Client: The target is an HTH cro/C1-type domain-containing protein from Pseudomonadota: MAIRIHPSLHVHPGPWLRRQLVEPHGMNIKALAQHFGVSRQALSGLLNGHAKLSADMAIRFEKAFGVQADTLLRMQAAYDIAQARMHEDAIDVKRLVAA

The starting nanobody, numbered sequentially rather than by an antibody scheme, is: QVQLVESGGGLVQAGGSLRLSCAASGNSFSINAAGWYRQTPGSQRELVATIFADDFEYAGNTNYVDSVKGRFTISGDNAKNTVYLQMSSLKPEDTAVYYCNLLVQYPDTGGFYEYWGQGTQVTVSS

Predicted complex (target, then binder):
Amino acid sequence: MAIRIHPSLHVHPGPWLRRQLVEPHGMNIKALAQHFGVSRQALSGLLNGHAKLSADMAIRFEKAFGVQADTLLRMQAAYDIAQARMHEDAIDVKRLVAA
Amino acid sequence: QVQLVESGGGLVQAGGSLRLSCAASGNSFSINAAGWYRQTPGSQRELVATIFADDFEYAGNTNYVDSVKGRFTISGDNAKNTVYLQMSSLKPEDTAVYYCNLLVQYPDTGGFYEYWGQGTQVTVSS
């Protein structure tokens, strides 16, 4: 089986933030959580893709790293819709018909 | 689906300059963020620089690893779907395979996807 060079993946903002911003700075998660004024568990959950990005956390990243918070929130929304569409058939709602 | 083609690598003497390009092609996408990474044999890939699409035409929110600050400049051109890394004052330590990384959004679905280039070799001789 050949390994594809550029597989398309759904992008969660957390792991993306970890690779693009957090890891290059060399700060460990405990130190960054202290800088943000959040728990290490909250930050770790986000950076591992296990928790959603909140607006407050998006602003923390914007202030610390200069990334635009609205871009991060759009990534989270797109990820959430993609996940919901994976079980879309189980969301049984019919189109309402206009009179 | 987006395809990336990196170019501009090669052999250069220490103190020289190179400009790397990463051209993205495909249907109906926009680049939201870009980065350059580099890797030497036996080491993990390291981030070199990142830029966000809103900053392609402005000196703005760019991030550089400390070892390249002041020597490398990342930039982009939305009209050409191309991202650049201008490398100046090159050192033998900069020798590596350089990879571009793009975060793209498809307007029809709103989905965000991450793509990697195949890499371009940069060799800096002393």

Consultant: All structures and binding effects here are computed predictions, not measurements.

Client: The first mutant has isoleucine in place of Tyr113 and aspartate in place of Glu114, both in CDR3. The tyrosine touches target Leu9 and His10; the glutamate forms a salt bridge with target Arg19. Is the change neutral?

Consultant: Yes, it is predicted to be about neutral, so the starting design remains our reference. Ile113 touches target Ile5 and Leu9, while Asp114 keeps the bridge and meets target Val11, apparently an even trade.

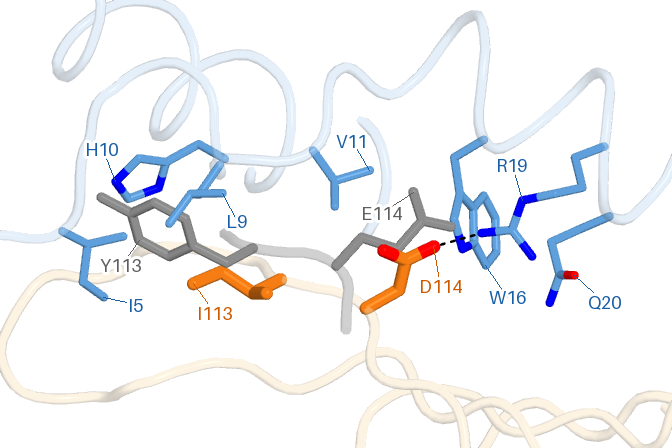
Ile113 and Asp114 near target Leu9 and Arg19, with old side chains gray, new ones orange and target residues blue. These views use one predicted model apiece and draw its polar contacts as dashes; the discussion ignores those that don't recur across predictions.

Client: Take isoleucine in place of CDR3's Asn101, which hydrogen-bonds to target Gln20, and asparagine in place of Tyr113, beside target Leu9. True or false: affinity rises.

Consultant: False; predicted affinity falls. No reliable pose emerges to explain why, though isoleucine's side chain cannot make that hydrogen bond.

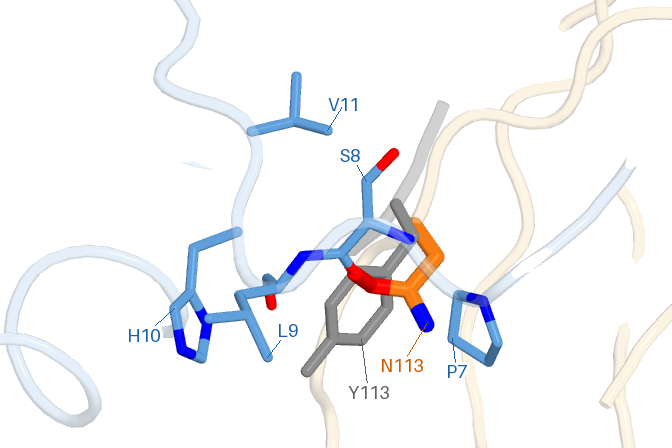
Asparagine in place of Tyr113, near target Leu9 and His10.

Client: Classify phenylalanine in place of CDR2's Thr50, which touches target Gln20, with glutamate in place of CDR3's Gln105, which grazes target Arg74.

Consultant: Affinity-enhancing, by prediction, and this becomes the reference. Phe50 spreads across target Trp16, Gln20 and Leu21, and Glu105 forms a salt bridge with Arg74. Broader packing, charge pairing or both could be responsible.

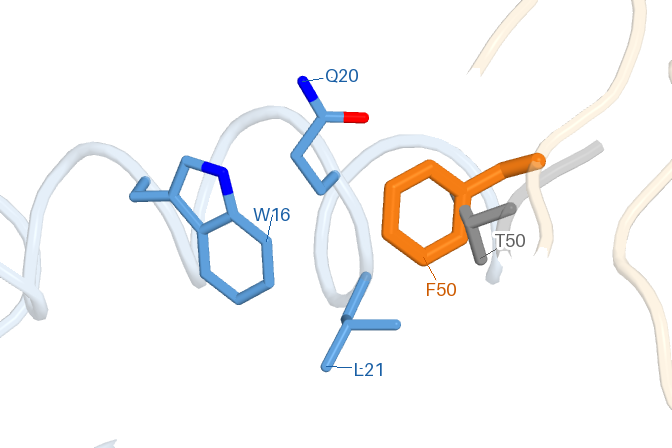
Phenylalanine in place of Thr50, near target Trp16, Gln20 and Leu21.

Client: Here Tyr113 touches target Ser8, Leu9 and His10, hydrogen-bonding to the last, and Glu114 pairs with target Arg19. Would isoleucine and aspartate in their respective places now raise or lower binding?

Consultant: Raise it, the predictions say, so both join the reference. Ile113 reaches target Ile5 while keeping Leu9 and, this time, His10; Asp114 keeps its bridge and adds target Val11. The pair's value seems to depend on the surrounding sequence.

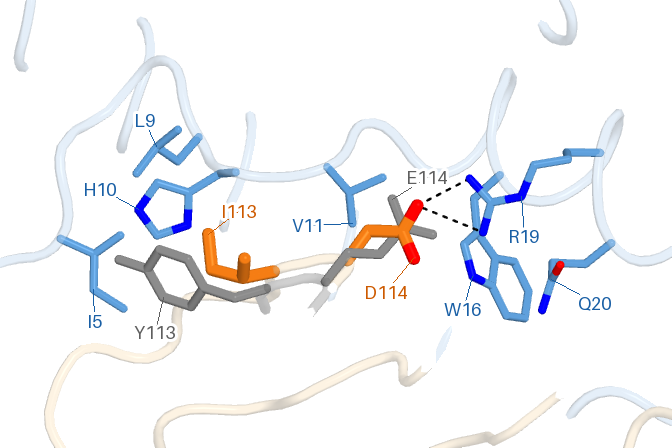
Binder Ile113 and Asp114 near target Ile5, His10 and Arg19.

Client: In CDR3, Thr109 grazes target Ile3 and Ile5, while Phe112 rests against target Arg74 and Met75. True or false: serine in place of Thr109 with methionine in place of Phe112 costs binding.

Consultant: True, predicted binding drops. Ser109 has no lasting contact, but Met112 preserves the backbone hydrogen bonds to target His10 and Val11 and adds Ala78. Binder Phe52 leaves target Gly66, but the cause is unclear.

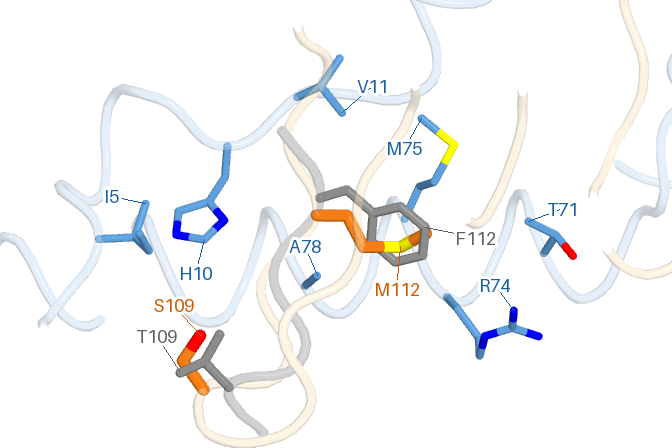
Binder Ser109 and Met112, with target Ile5, Met75 and Ala78.

Client: CDR1's Asn32 brushes target Thr71 and Arg74; CDR2's Asp54 hydrogen-bonds to target Gln68. Say what phenylalanine in place of Asn32 and glutamate in place of Asp54 do.

Consultant: They loosen the modelled interaction. Phe32 settles against target Thr71 and Met75, and Glu54 keeps the hydrogen bond, so these contacts don't explain the loss.

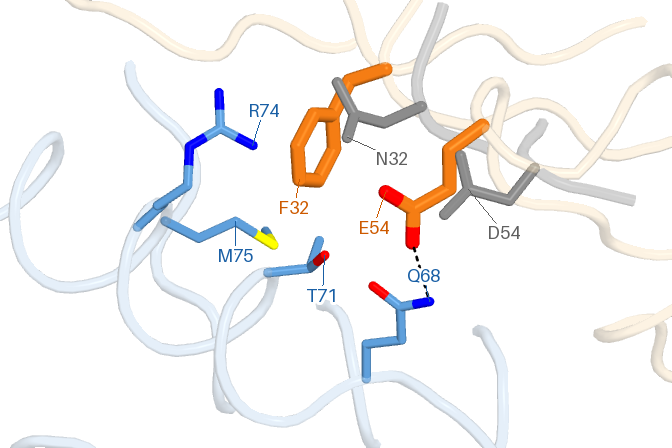
Binder Phe32 and Glu54 near target Gln68, Thr71 and Met75.

Client: Is it neutral to put glycine in place of Asp54, target Gln68's partner, and isoleucine in place of CDR3's Leu103, which touches target Trp16 and Met75?

Consultant: No, it is predicted to be very detrimental. There is no dependable pose; glycine may slacken the loop, or isoleucine's branching may fit poorly.

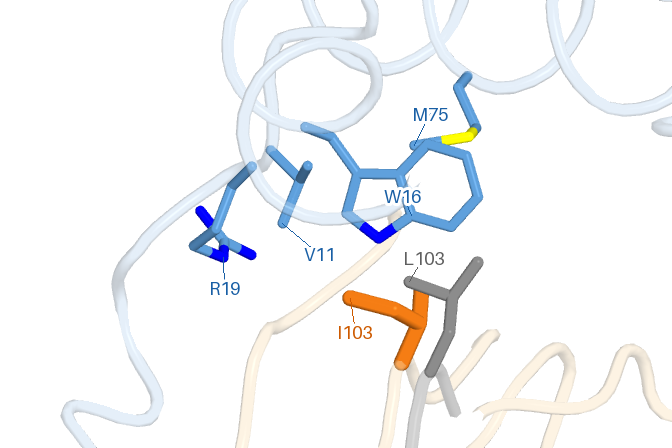
Isoleucine in place of Leu103, near target Trp16 and Met75.

Client: Consider arginine in place of CDR3's Asp108, which has no stable contact, and methionine in place of Phe112, against target Arg74 and Met75. True or false: this boosts affinity.

Consultant: False; computed affinity goes down. Arg108 finds no partner and Met112 keeps the old contacts. Elsewhere, binder Phe52 and Trp116 lose target Gly66 and Arg19 respectively, but other contacts form, leaving no clear cause.

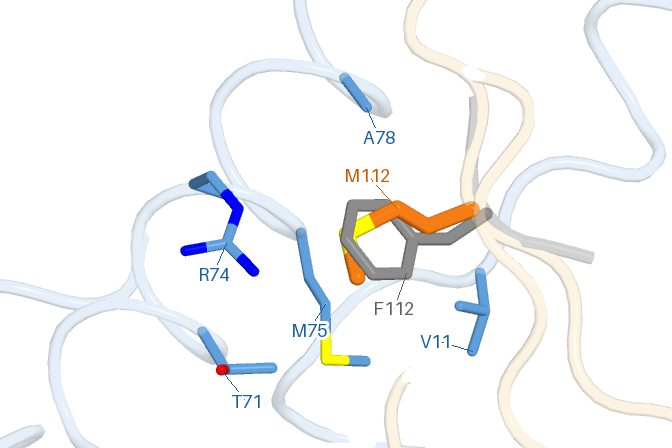
Methionine in place of Phe112, near target Arg74 and Met75.

Client: Classify phenylalanine in place of Asn32 with methionine in place of Phe112. The asparagine skims target Thr71 and Arg74; the old ring leans on Arg74 and Met75.

Consultant: Strongly affinity-enhancing in the predictions, making this the reference. The pose shifts: Phe32 covers target Thr71, Arg74 and Met75, and Met112 lies against target Met75 and Ala78. Each substitution appeared in losing mutants, so they may cooperate, with flexible methionine accommodating the new ring on the same helix.

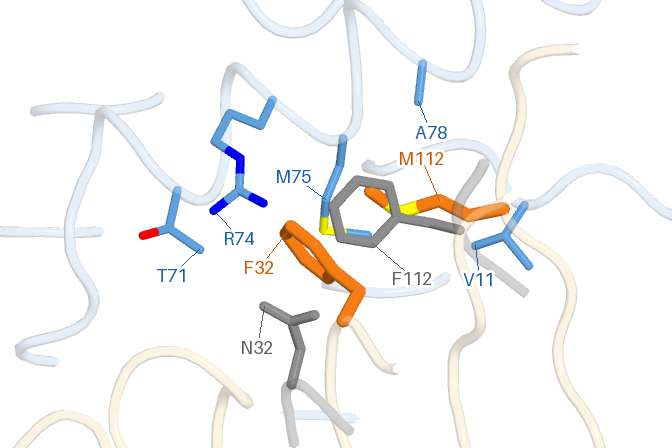
Binder Phe32 and Met112 near target Thr71, Arg74, Met75 and Ala78.

Client: In CDR2, Phe50 touches target Trp16, Gln20 and Leu21, and Phe52 touches target Trp16, Val67 and Thr71. Would isoleucine in place of Phe50 and tyrosine in place of Phe52 raise or lower binding?

Consultant: Lower it sharply, by prediction. Ile50 misses target Leu21, Tyr52 misses target Thr71, and binder Tyr37 and Asn101 lose their hydrogen bonds to target Arg19. Reduced bulk or the added hydroxyl may suit this largely nonpolar patch poorly.

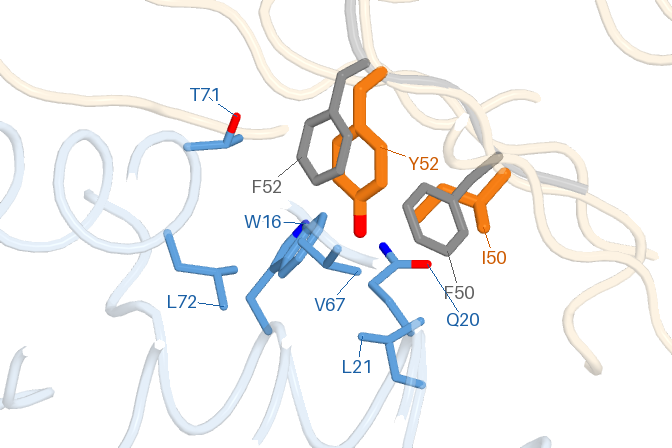
Binder Ile50 and Tyr52 near target Trp16, Leu21 and Thr71.

Client: Take leucine in place of Phe50, on that same patch, and tyrosine in place of Thr109, now grazing target Ile81, Ala82 and Arg85. True or false: binding suffers.

Consultant: True, as modelled. Tyr109 touches target Ile3 and hydrogen-bonds to its backbone, but Leu50 falls short of target Leu21, which may outweigh that gain.

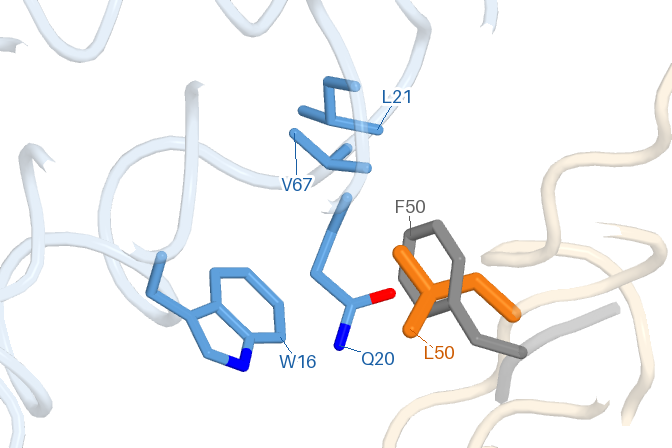
Leucine in place of Phe50, near target Trp16 and Leu21.

Client: Say what happens with isoleucine in place of Phe50, beside target Trp16, and leucine in place of Asp114, which touches target Val11 and pairs with Arg19.

Consultant: The predicted interaction loosens greatly. Ile50 retains only target Gln20, and uncharged Leu114 cannot form the salt bridge. Both losses plausibly contribute.

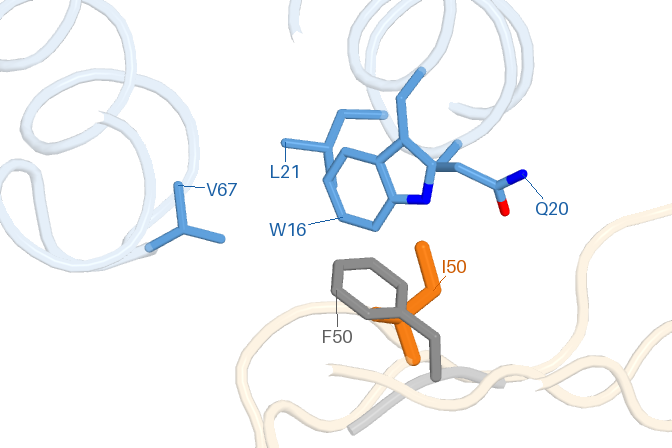
Isoleucine in place of Phe50, near target Trp16 and Gln20.

Client: Phe32 covers target Thr71, Arg74 and Met75; CDR3's Tyr106 has no persistent contact. Is tryptophan in place of Phe32 with methionine in place of Tyr106 neutral?

Consultant: No, predicted binding is far weaker. Trp32 keeps only target Arg74, Met106 stays unengaged, and binder Gly111 loses its backbone hydrogen bond with target Ala78. Tryptophan may be too bulky here.

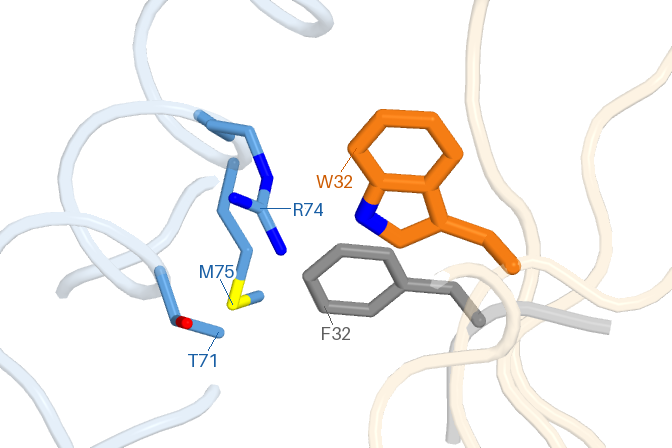
Tryptophan in place of Phe32, near target Thr71, Arg74 and Met75.

Client: Consider aspartate in place of Phe50, against target Trp16, Gln20 and Leu21, and threonine in place of Asn101, now hydrogen-bonded to target Arg19. True or false: affinity improves.

Consultant: False; expected affinity falls steeply. Asp50 and Thr101 hardly reach target Gln20 and Arg19 respectively. A short, charged side chain probably cannot replace the ring's packing, and the lost hydrogen bond may also matter.

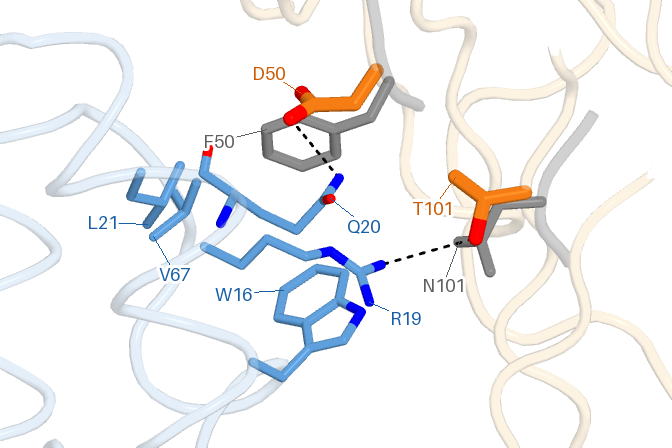
Binder Asp50 and Thr101 near target Trp16, Arg19 and Gln20.

Client: Classify glutamine in place of Phe52, which contacts target Trp16, Val67 and Thr71, with leucine in place of Ile113, which contacts target Leu9 and His10.

Consultant: Strongly affinity-reducing, as computed. The binder shifts, and Gln52 touches only target Val67 and Gln68. Leu113 keeps the old contacts and adds target Ile5, so the missing ring is the likelier cause.

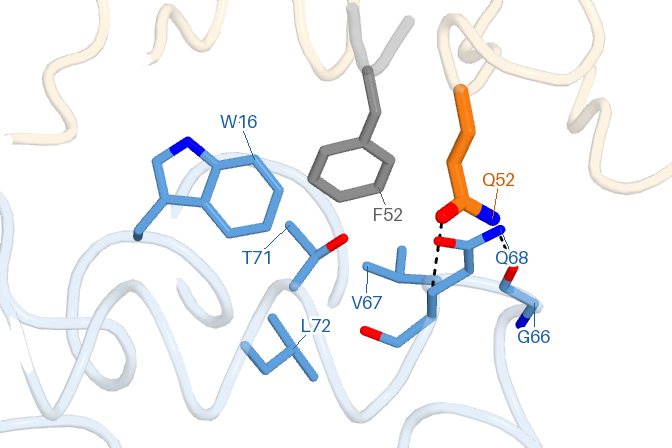
Glutamine in place of Phe52, near target Trp16, Val67 and Gln68.

Client: Would valine in place of Phe52, on that same surface, and lysine in place of the unengaged Tyr106 raise or lower binding?

Consultant: Lower it, according to the predictions. Val52 only skims target Trp16, Val67 and Thr71, and Lys106 finds no steady partner. Valine is probably too small.

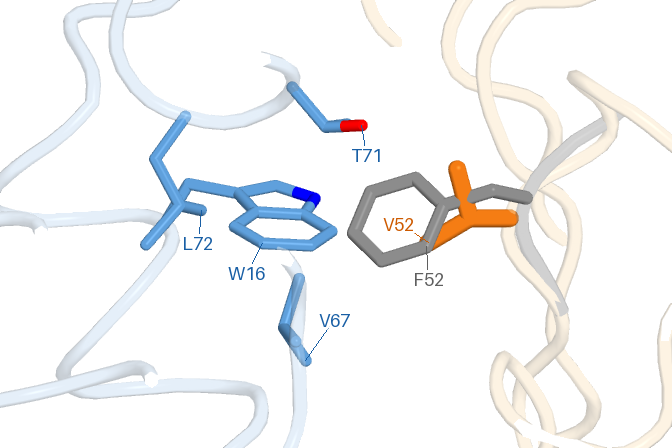
Valine in place of Phe52, near target Trp16, Val67 and Thr71.

Client: Which design is best overall?

Consultant: The reference carrying Phe32, Phe50, Glu105, Met112, Ile113 and Asp114, predicted to bind far better than the start: QVQLVESGGGLVQAGGSLRLSCAASGNSFSIFAAGWYRQTPGSQRELVAFIFADDFEYAGNTNYVDSVKGRFTISGDNAKNTVYLQMSSLKPEDTAVYYCNLLVEYPDTGGMIDYWGQGTQVTVSS

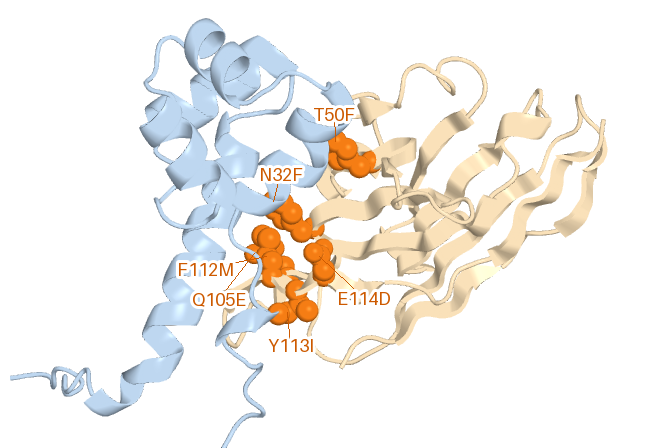
The final complex, with the target pale blue, the binder pale orange and substituted side chains as orange spheres.

Client: What does this target want from a binder?

Consultant: The predictions favor phenylalanines at binder positions 50 and 52, around target Trp16, with binder Leu103 alongside. They favor Phe32 together with Met112 on the target's Met75 helix, and Ile113 beside target Leu9 and His10. They also favor polar partners for target Arg19, namely binder Asp114, Asn101 and framework Tyr37, and backbone hydrogen bonds from CDR3 to target Val11 and Ala78.

They argue against smaller or more polar residues at binder positions 50 and 52, tryptophan at 32, and losing the acid at 114. Because the substitutions come in pairs, each single-position preference remains an inference.